Scientist: The target is a DUF86 domain-containing protein from Planctomycetota, possibly just one domain of it.

Target sequence: MQPETRKFLYDVFQACEGLLEFTEGKNLADYKAELLLRSGVERQLMIIGEALSQAEKIDSNISNTISNIRQIVNLRNVIVHGYSTIENETIWGILQEHVPKLHEQVKILLGK

Starting minibinder: SMTREERIEEARELAREVFDEMKGDPSDAVDAWFEVTEELEEEMDEDDVDDDELDEIIVLIFDFIQQLFREHNQ

Modelled complex:
């Protein structure tokens, strides 16, 4: 794995760890009530999408281990464009199902 | 070949089909969107639709999918 690819995957890994920490012990009602939490979560999801896009451009083989890269990159586009408002329930679904999955996939690639 | 507007309408039809099978709560909208994205990728590859146009359609259909789940749960 090229050093630059590893750097971007590490950024993804750290963002995933942040998201898991931010949401530990919280539920959907907490997420809906806490503006700072929602802002932090959205920011980390944007970082993940950008870093995955950059890593894939350098080394497309990461898609053999990381599922749904196109979807995750496009989630960043949804957040950044501002044309769509992502509903809190939708983001909560991502946090509960897809963030833990991505975290484990990136961990495998990093040899952790 | 199909126009951009025809592709968007076809994407809406596909999203409705995925929604009809899934019919979950609003937190399931992302799974529906992920599935629709995968199917659009397969269908539009044959029509020589470039990645930028495909990504634009994927982003546009996101609101439609969220609306389907929202209306179902009202």
């Amino acid at each position: 794995m090229q050093p630059e690819t590893r750097k971007f995957l590490y950024d993804v890994f750290q963002a995933c760890e942040g998201l898991l920490e931010f949401t530990e012990g919280k539920n959907l009602a907490d997420y809906k009530a806490e503006l700072l939490l929602r802002s932090g979560v959205e920011r980390q999801l944007m970082i993940i999408g950008e870093a995955l896009s950059q890593a894939e451009k350098i080394d497309s083989n990461i898609s053999n281990t990381i599922s749904n890269i196109r979807q995750i990159v496009n989630l960043r586009n949804v957040i950044v464009h501002g044309y769509s408002t992502i509903e809190n329930e939708t983001i909560w679904g991502i946090l509960q199902e897809h963030v833990p999955k991505l975290h484990e996939q990136v961990k495998i690639l990093l040899g952790k | 070949s199909m126009t951009r507007e025809e592709r968007i309408e076809e994407a809406r039809e596909l999203a409705r089909e995925v929604f009809d099978e899934m019919k979950g709560d609003p937190s399931d909208a992302v799974d529906a969107w992920f599935e629709v994205t995968e199917e659009l990728e397969e269908e539009m590859d044959e029509d020589d639709v470039d990645d930028d146009e495909l990504d634009e359609i994927i982003v546009l259909i996101f609101d439609f999918i969220q609306q389907l789940f929202r209306e179902h749960n009202q």

All the structures are predicted, and every effect on binding is computed from them rather than measured.

What does the first trial, F62A in the binder's third helix, do?

Colleague: It makes the modelled interaction much weaker. Phe62 rests against the target's Val78, Ile86 and Thr90, and with alanine the binder has no reliable placement. A methyl group is probably too small to fill that largely nonpolar patch.

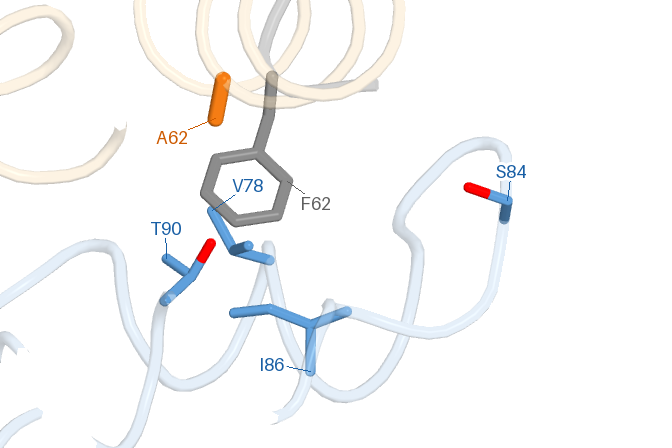
F62A beside target Val78, Ile86 and Thr90, with the old side chain gray, the new one orange and target residues blue. Dashes in these pictures mark polar contacts in a single prediction; only those that persist from model to model count as bonds in the text.

Scientist: What about I58L, a turn earlier in that helix?

Colleague: The modelled interaction is essentially unchanged, so Ile58 stays. Isoleucine lies against the target's Arg70 and Asn74, whereas leucine only grazes Asn74. Binder Val59 picks up target Asn77 and His81, which may compensate.

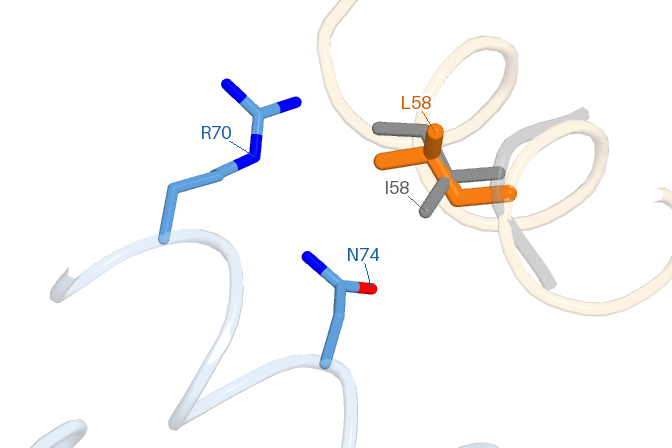
I58L with target Arg70 and Asn74.

Scientist: The next trial combines D31N in the second helix with D55L and V59T in the third.

Colleague: The modelled interaction gets stronger, and this becomes the current lead. Binder Asp31 hydrogen-bonds to target His98 but sits near the negative Glu97. Neutral Asn31 hydrogen-bonds to both, plausibly relieving repulsion. Leu55 gives up aspartate's salt bridge to target Arg70 and hydrogen bond to Asn74, and leans on Asn77 instead. Thr59 just brushes target Val78 and Ser84, where valine had firmer contact with Asn74 and Val78. The three mutations arrive together, so none can take the credit alone.

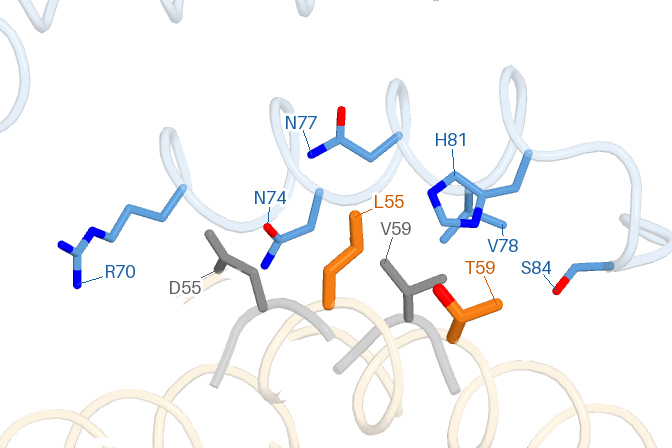
V59T and D55L with target Arg70, Asn74, Asn77, Val78, His81 and Ser84.

Scientist: Suppose we add F34W and E41L in the second helix and D63Y in the third.

Colleague: That weakens the modelled interaction sharply, leaving no dependable binding arrangement. In the current lead, Phe34 nestles among target Asn68, Gln71 and His98, Glu41 hydrogen-bonds to target Gln71 and Asn74, and Asp63 to target Ser84. Leucine cannot make such side-chain bonds, and the larger rings may crowd their sites. Any of these could be responsible.

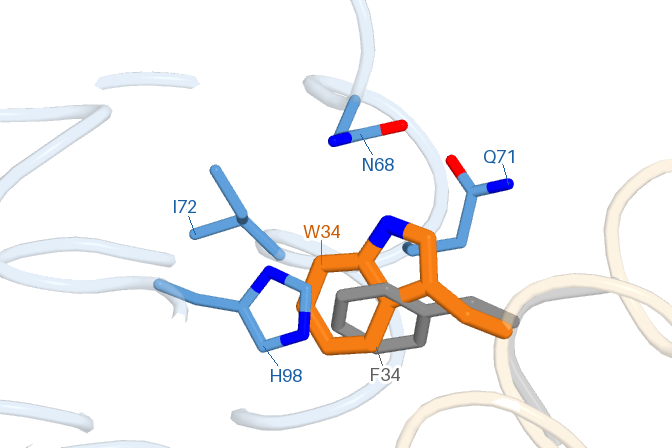
F34W with target Asn68, Gln71, Ile72 and His98.

Scientist: And F34W alongside N31L and E41Q, all in the second helix?

Colleague: The modelled interaction is again far weaker, and the binder's position is uncertain. Leucine cannot reproduce Asn31's hydrogen bonds to target Glu97 and His98, and glutamine removes Glu41's charge beside target Arg70. Tryptophan at binder position 34 is common to both trials, which makes it suspect, but it is never tested alone.

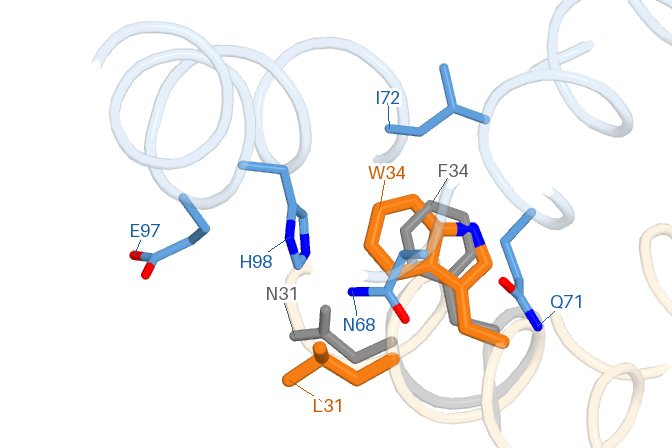
F34W and N31L with target Asn68, Gln71, Ile72, Glu97 and His98.

Scientist: How does W33T fare by itself?

Colleague: The modelled interaction becomes much weaker. Trp33, in the binder's second helix, spreads its ring over Asn74, Leu75 and Val78 on a target helix. With threonine, no trustworthy complex emerges. A short polar side chain presumably cannot cover that surface.

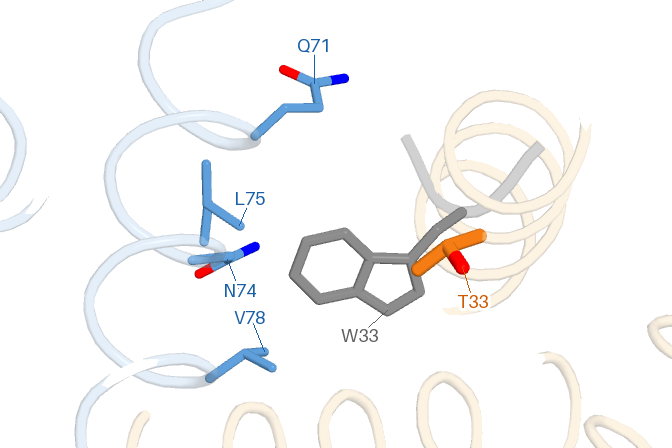
W33T with target Gln71, Asn74, Leu75 and Val78.

Scientist: Take F34H and T37N in the second helix, with Q66H in the third.

Colleague: Together they greatly weaken the modelled interaction, and the docking becomes unreliable. Binder Thr37 has only a glancing contact with target Gln71, but Gln66 hydrogen-bonds to the loop backbone at target Thr85 and Glu87, and to Thr90. Histidine may lack the geometry for those bonds, and it also makes Phe34's site more polar. The effects cannot be separated.

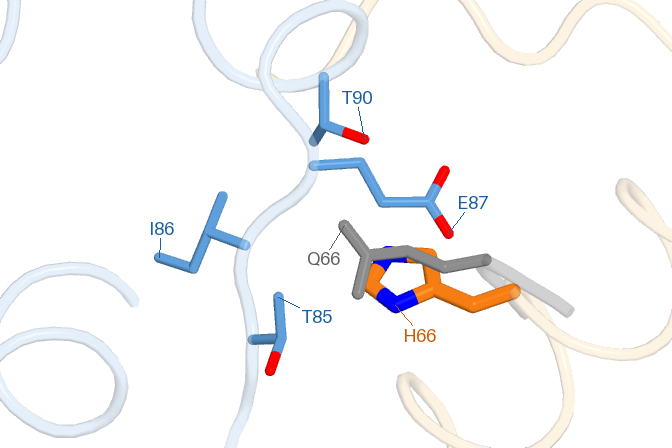
Q66H laid onto the earlier design's pose, with target Thr85, Ile86, Glu87 and Thr90.

Scientist: What happens with S27N, near the start of the second helix?

Colleague: The modelled interaction ends up far weaker. Ser27 only skims target Glu89 and Gly93. Asparagine makes no consistent target contact, and binder Pro26 loses its contact with Glu89. Space may be tight here, but such small contact changes don't really explain so large an effect.

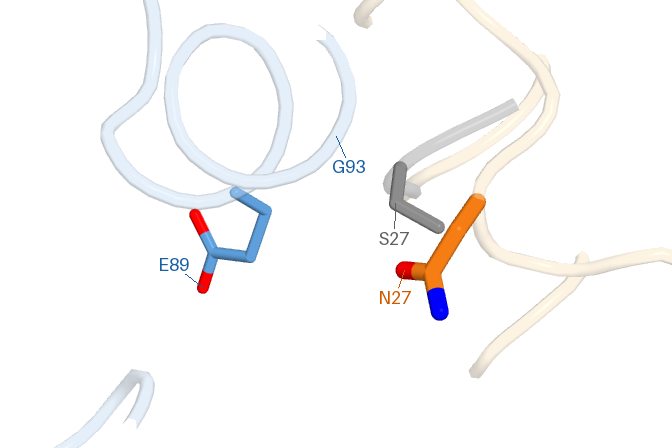
S27N with target Glu89 and Gly93.

Scientist: Next come T37I in the second helix, and L55H and R70N in the third.

Colleague: This trial gives a much weaker modelled interaction, with no settled arrangement to inspect. The binder's own Arg70 forms a salt bridge with target Glu87, which neutral asparagine cannot do. Histidine changes the shape and polarity of Leu55 against target Asn77, and isoleucine adds bulk near target Gln71. Losing the salt bridge is one plausible cause among these.

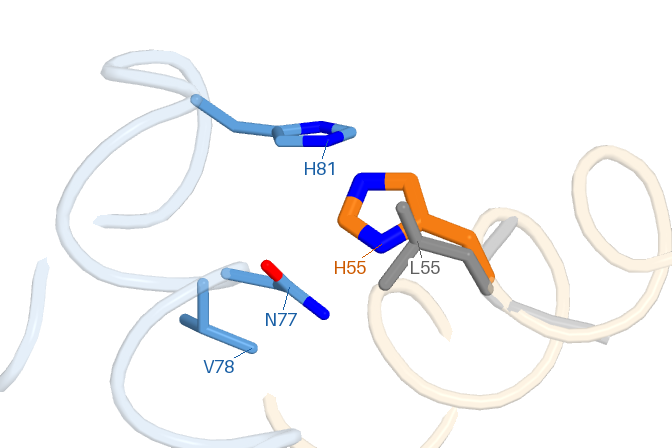
L55H laid onto the earlier design's pose, with target Asn77, Val78 and His81.

Scientist: What does V30K do in the second helix?

Colleague: It leaves the modelled interaction far weaker and the binder's placement in doubt. Val30 makes a nonpolar contact with target Ile94. Lysine probably brings too much length and charge to that spot, even with the target's acidic Glu97 nearby.

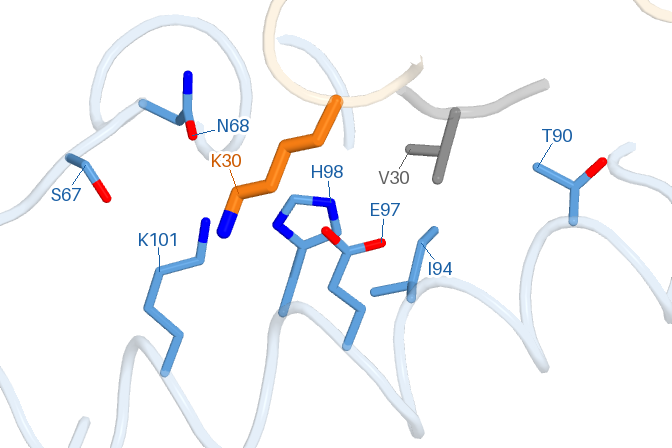
V30K laid onto the earlier design's pose, with target Thr90, Ile94, Glu97 and His98.

Scientist: How about N31T and W33H in the second helix, plus R70H in the third?

Colleague: The modelled interaction weakens greatly, and no convincing complex is predicted. Threonine may not reach target Glu97 and His98 as Asn31 does. Histidine offers less surface than Trp33 to target Leu75 and Val78, and, being mostly neutral, is a poor substitute for arginine opposite target Glu87. The result agrees with W33T without isolating any one mutation.

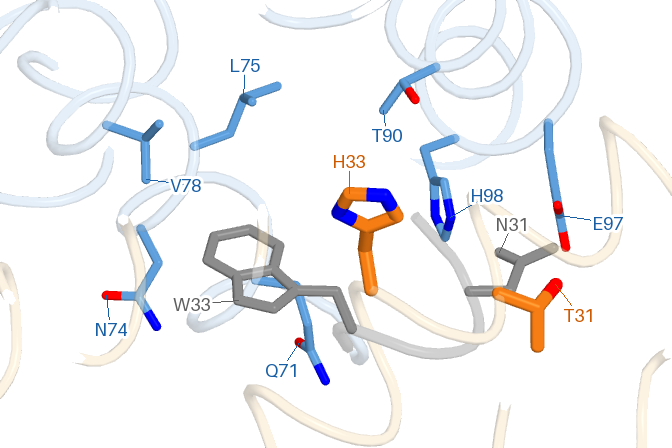
W33H and N31T with target Asn74, Leu75, Val78, Glu97 and His98.

Scientist: And E41Q in the second helix, with L55A and R70G in the third?

Colleague: Here too the modelled interaction is much weaker, with the docking unresolved. Glutamine drops the negative charge near target Arg70, and alanine shortens the side chain facing target Asn77. Glycine removes the salt bridge to target Glu87 and may loosen the binder's helix. Every replacement of binder Arg70 fares badly, though always in company with other mutations.

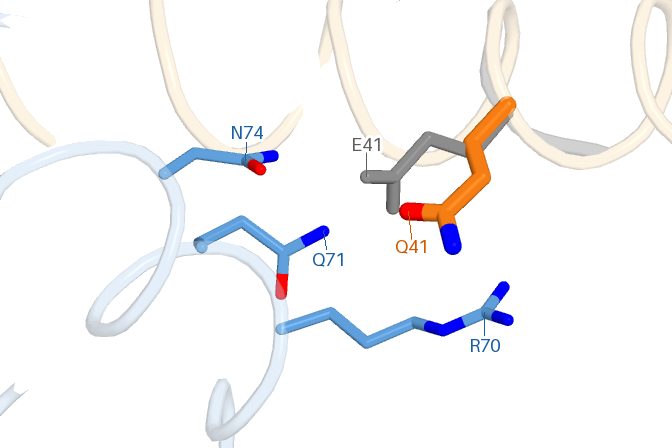
E41Q laid onto the earlier design's pose, with target Arg70, Gln71 and Asn74.

Scientist: Back at binder position 30, what about V30T?

Colleague: A far weaker modelled interaction results. Threonine keeps valine's contact with target Ile94 and even adds a hydrogen bond to the backbone of target Thr90, so the contacts alone don't explain it. Taken with V30K, it suggests a preference for a nonpolar side chain. Burying a hydroxyl can cost more than one hydrogen bond repays.

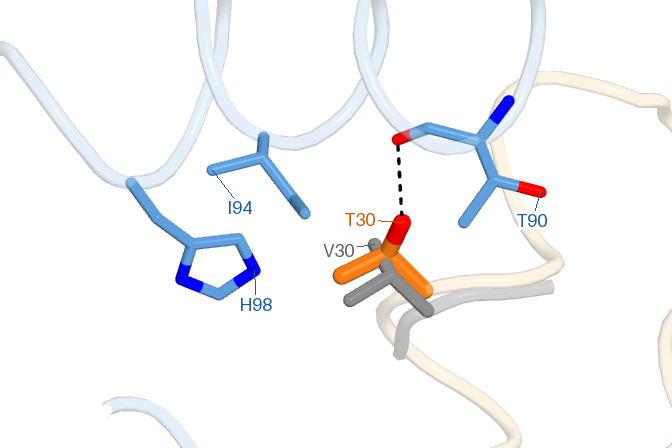
V30T with target Thr90, Ile94 and His98.

Scientist: What does F62L do in the third helix?

Colleague: It strengthens the modelled interaction, and the mutation joins the current lead. Leucine keeps phenylalanine's contact with target Ile86 but gives up Val78 and Thr90. Meanwhile, binder Val30 gains target Gly93, and Phe34 gains target Ile72 and Ile94, although Asp63 no longer rests on target Ser84. Perhaps leucine lets the second helix seat more closely while still supplying the nonpolar bulk that alanine lacks.

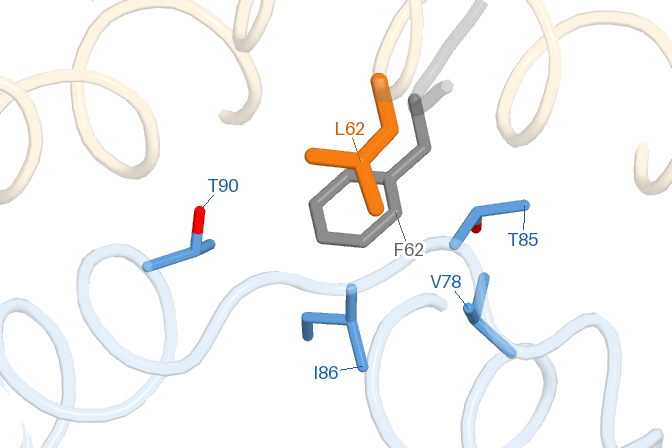
F62L with target Val78, Thr85, Ile86 and Thr90.

Scientist: With that in place, how does E41D in the second helix compare?

Colleague: The modelled interaction holds about level, so Glu41 stays. The shorter aspartate loses the salt bridge that glutamate now makes with target Arg70, but it still touches that residue and hydrogen-bonds to target Gln71 and Asn74. Binder Leu55 and Ile58 also gain contact with target Val78. The salt bridge seems dispensable when these other contacts are present.

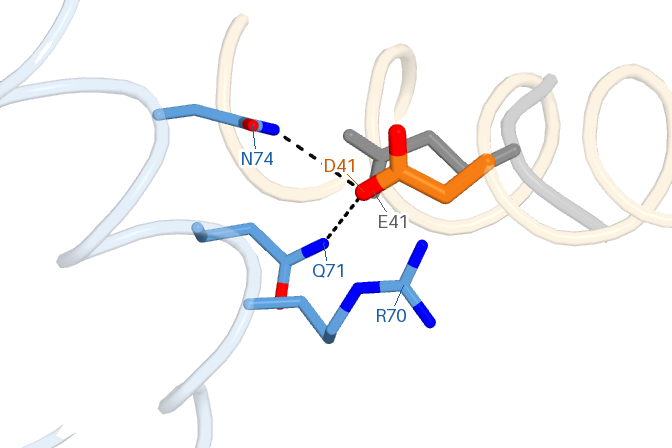
E41D with target Arg70, Gln71 and Asn74.

Scientist: What about E41M in the second helix, with L54F and L55E in the third?

Colleague: The modelled interaction gets weaker, so these mutations are not kept. Met41 lies against target Arg70 and Gln71 but loses glutamate's salt bridge and hydrogen bonds. Phe54, like the leucine before it, makes only light contact around target Arg70. Glu55 stays against target Asn77 and trades leucine's contact with His81 for a hydrogen bond. Given E41D, the hydrogen bonds lost at position 41 are a reasonable suspect, but the other mutations could contribute.

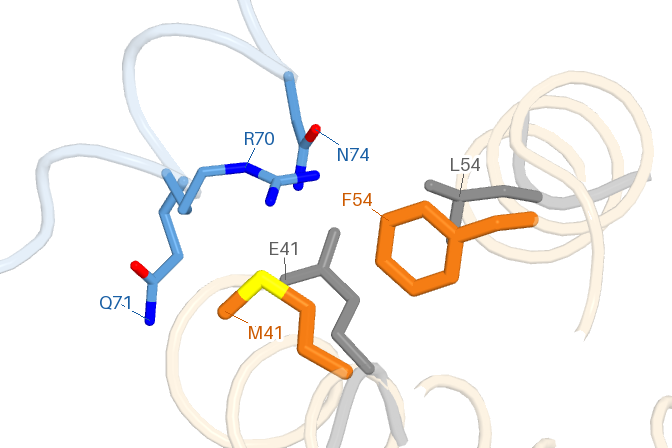
E41M and L54F with target Arg70, Gln71 and Asn74.

Scientist: Which design comes out best overall?

Colleague: The one carrying D31N, D55L, V59T and F62L. Its modelled interaction is far stronger than the starting design's, and its interface is predicted with confidence.

Final sequence: SMTREERIEEARELAREVFDEMKGDPSDAVNAWFEVTEELEEEMDEDDVDDDELLEIITLILDFIQQLFREHNQ

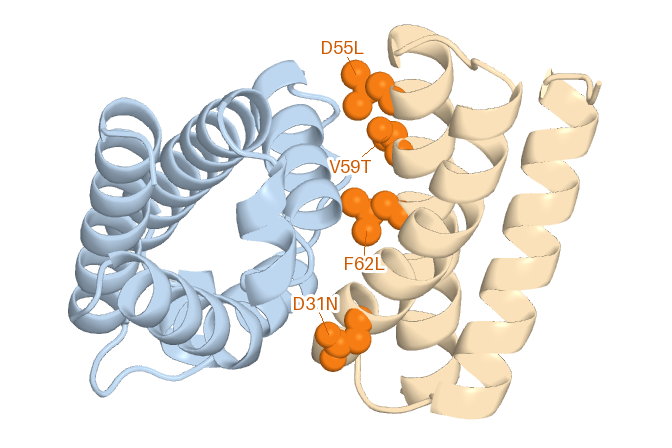
The whole final complex, with the target pale blue, the binder pale orange and side chains that differ from the start as orange spheres.

Scientist: So what does this target want from a binder?

Colleague: The predictions favor a nonpolar core from the binder's second and third helices. That means valine at position 30 against target Ile94, a broad tryptophan at 33 over Leu75 and Val78, and a medium-sized leucine at 62 against Ile86. Phe34, by target Ile72, Ile94 and His98, also looks worth keeping.

Around that core, they favor matched polar partners: neutral Asn31 for target Glu97 and His98, an acid at 41 for Gln71 and Asn74, Gln66 for the loop backbone at Thr85 and Glu87, and binder Arg70 for target Glu87. Leu55 lies against target Asn77 and His81. Apart from the tolerance of either acid at 41, these preferences and that for Phe34 rest on combined mutations and are less certain.

The clearest things to avoid in the predictions are polar or charged side chains at binder position 30, small ones at 33 or 62, and asparagine in place of Ser27.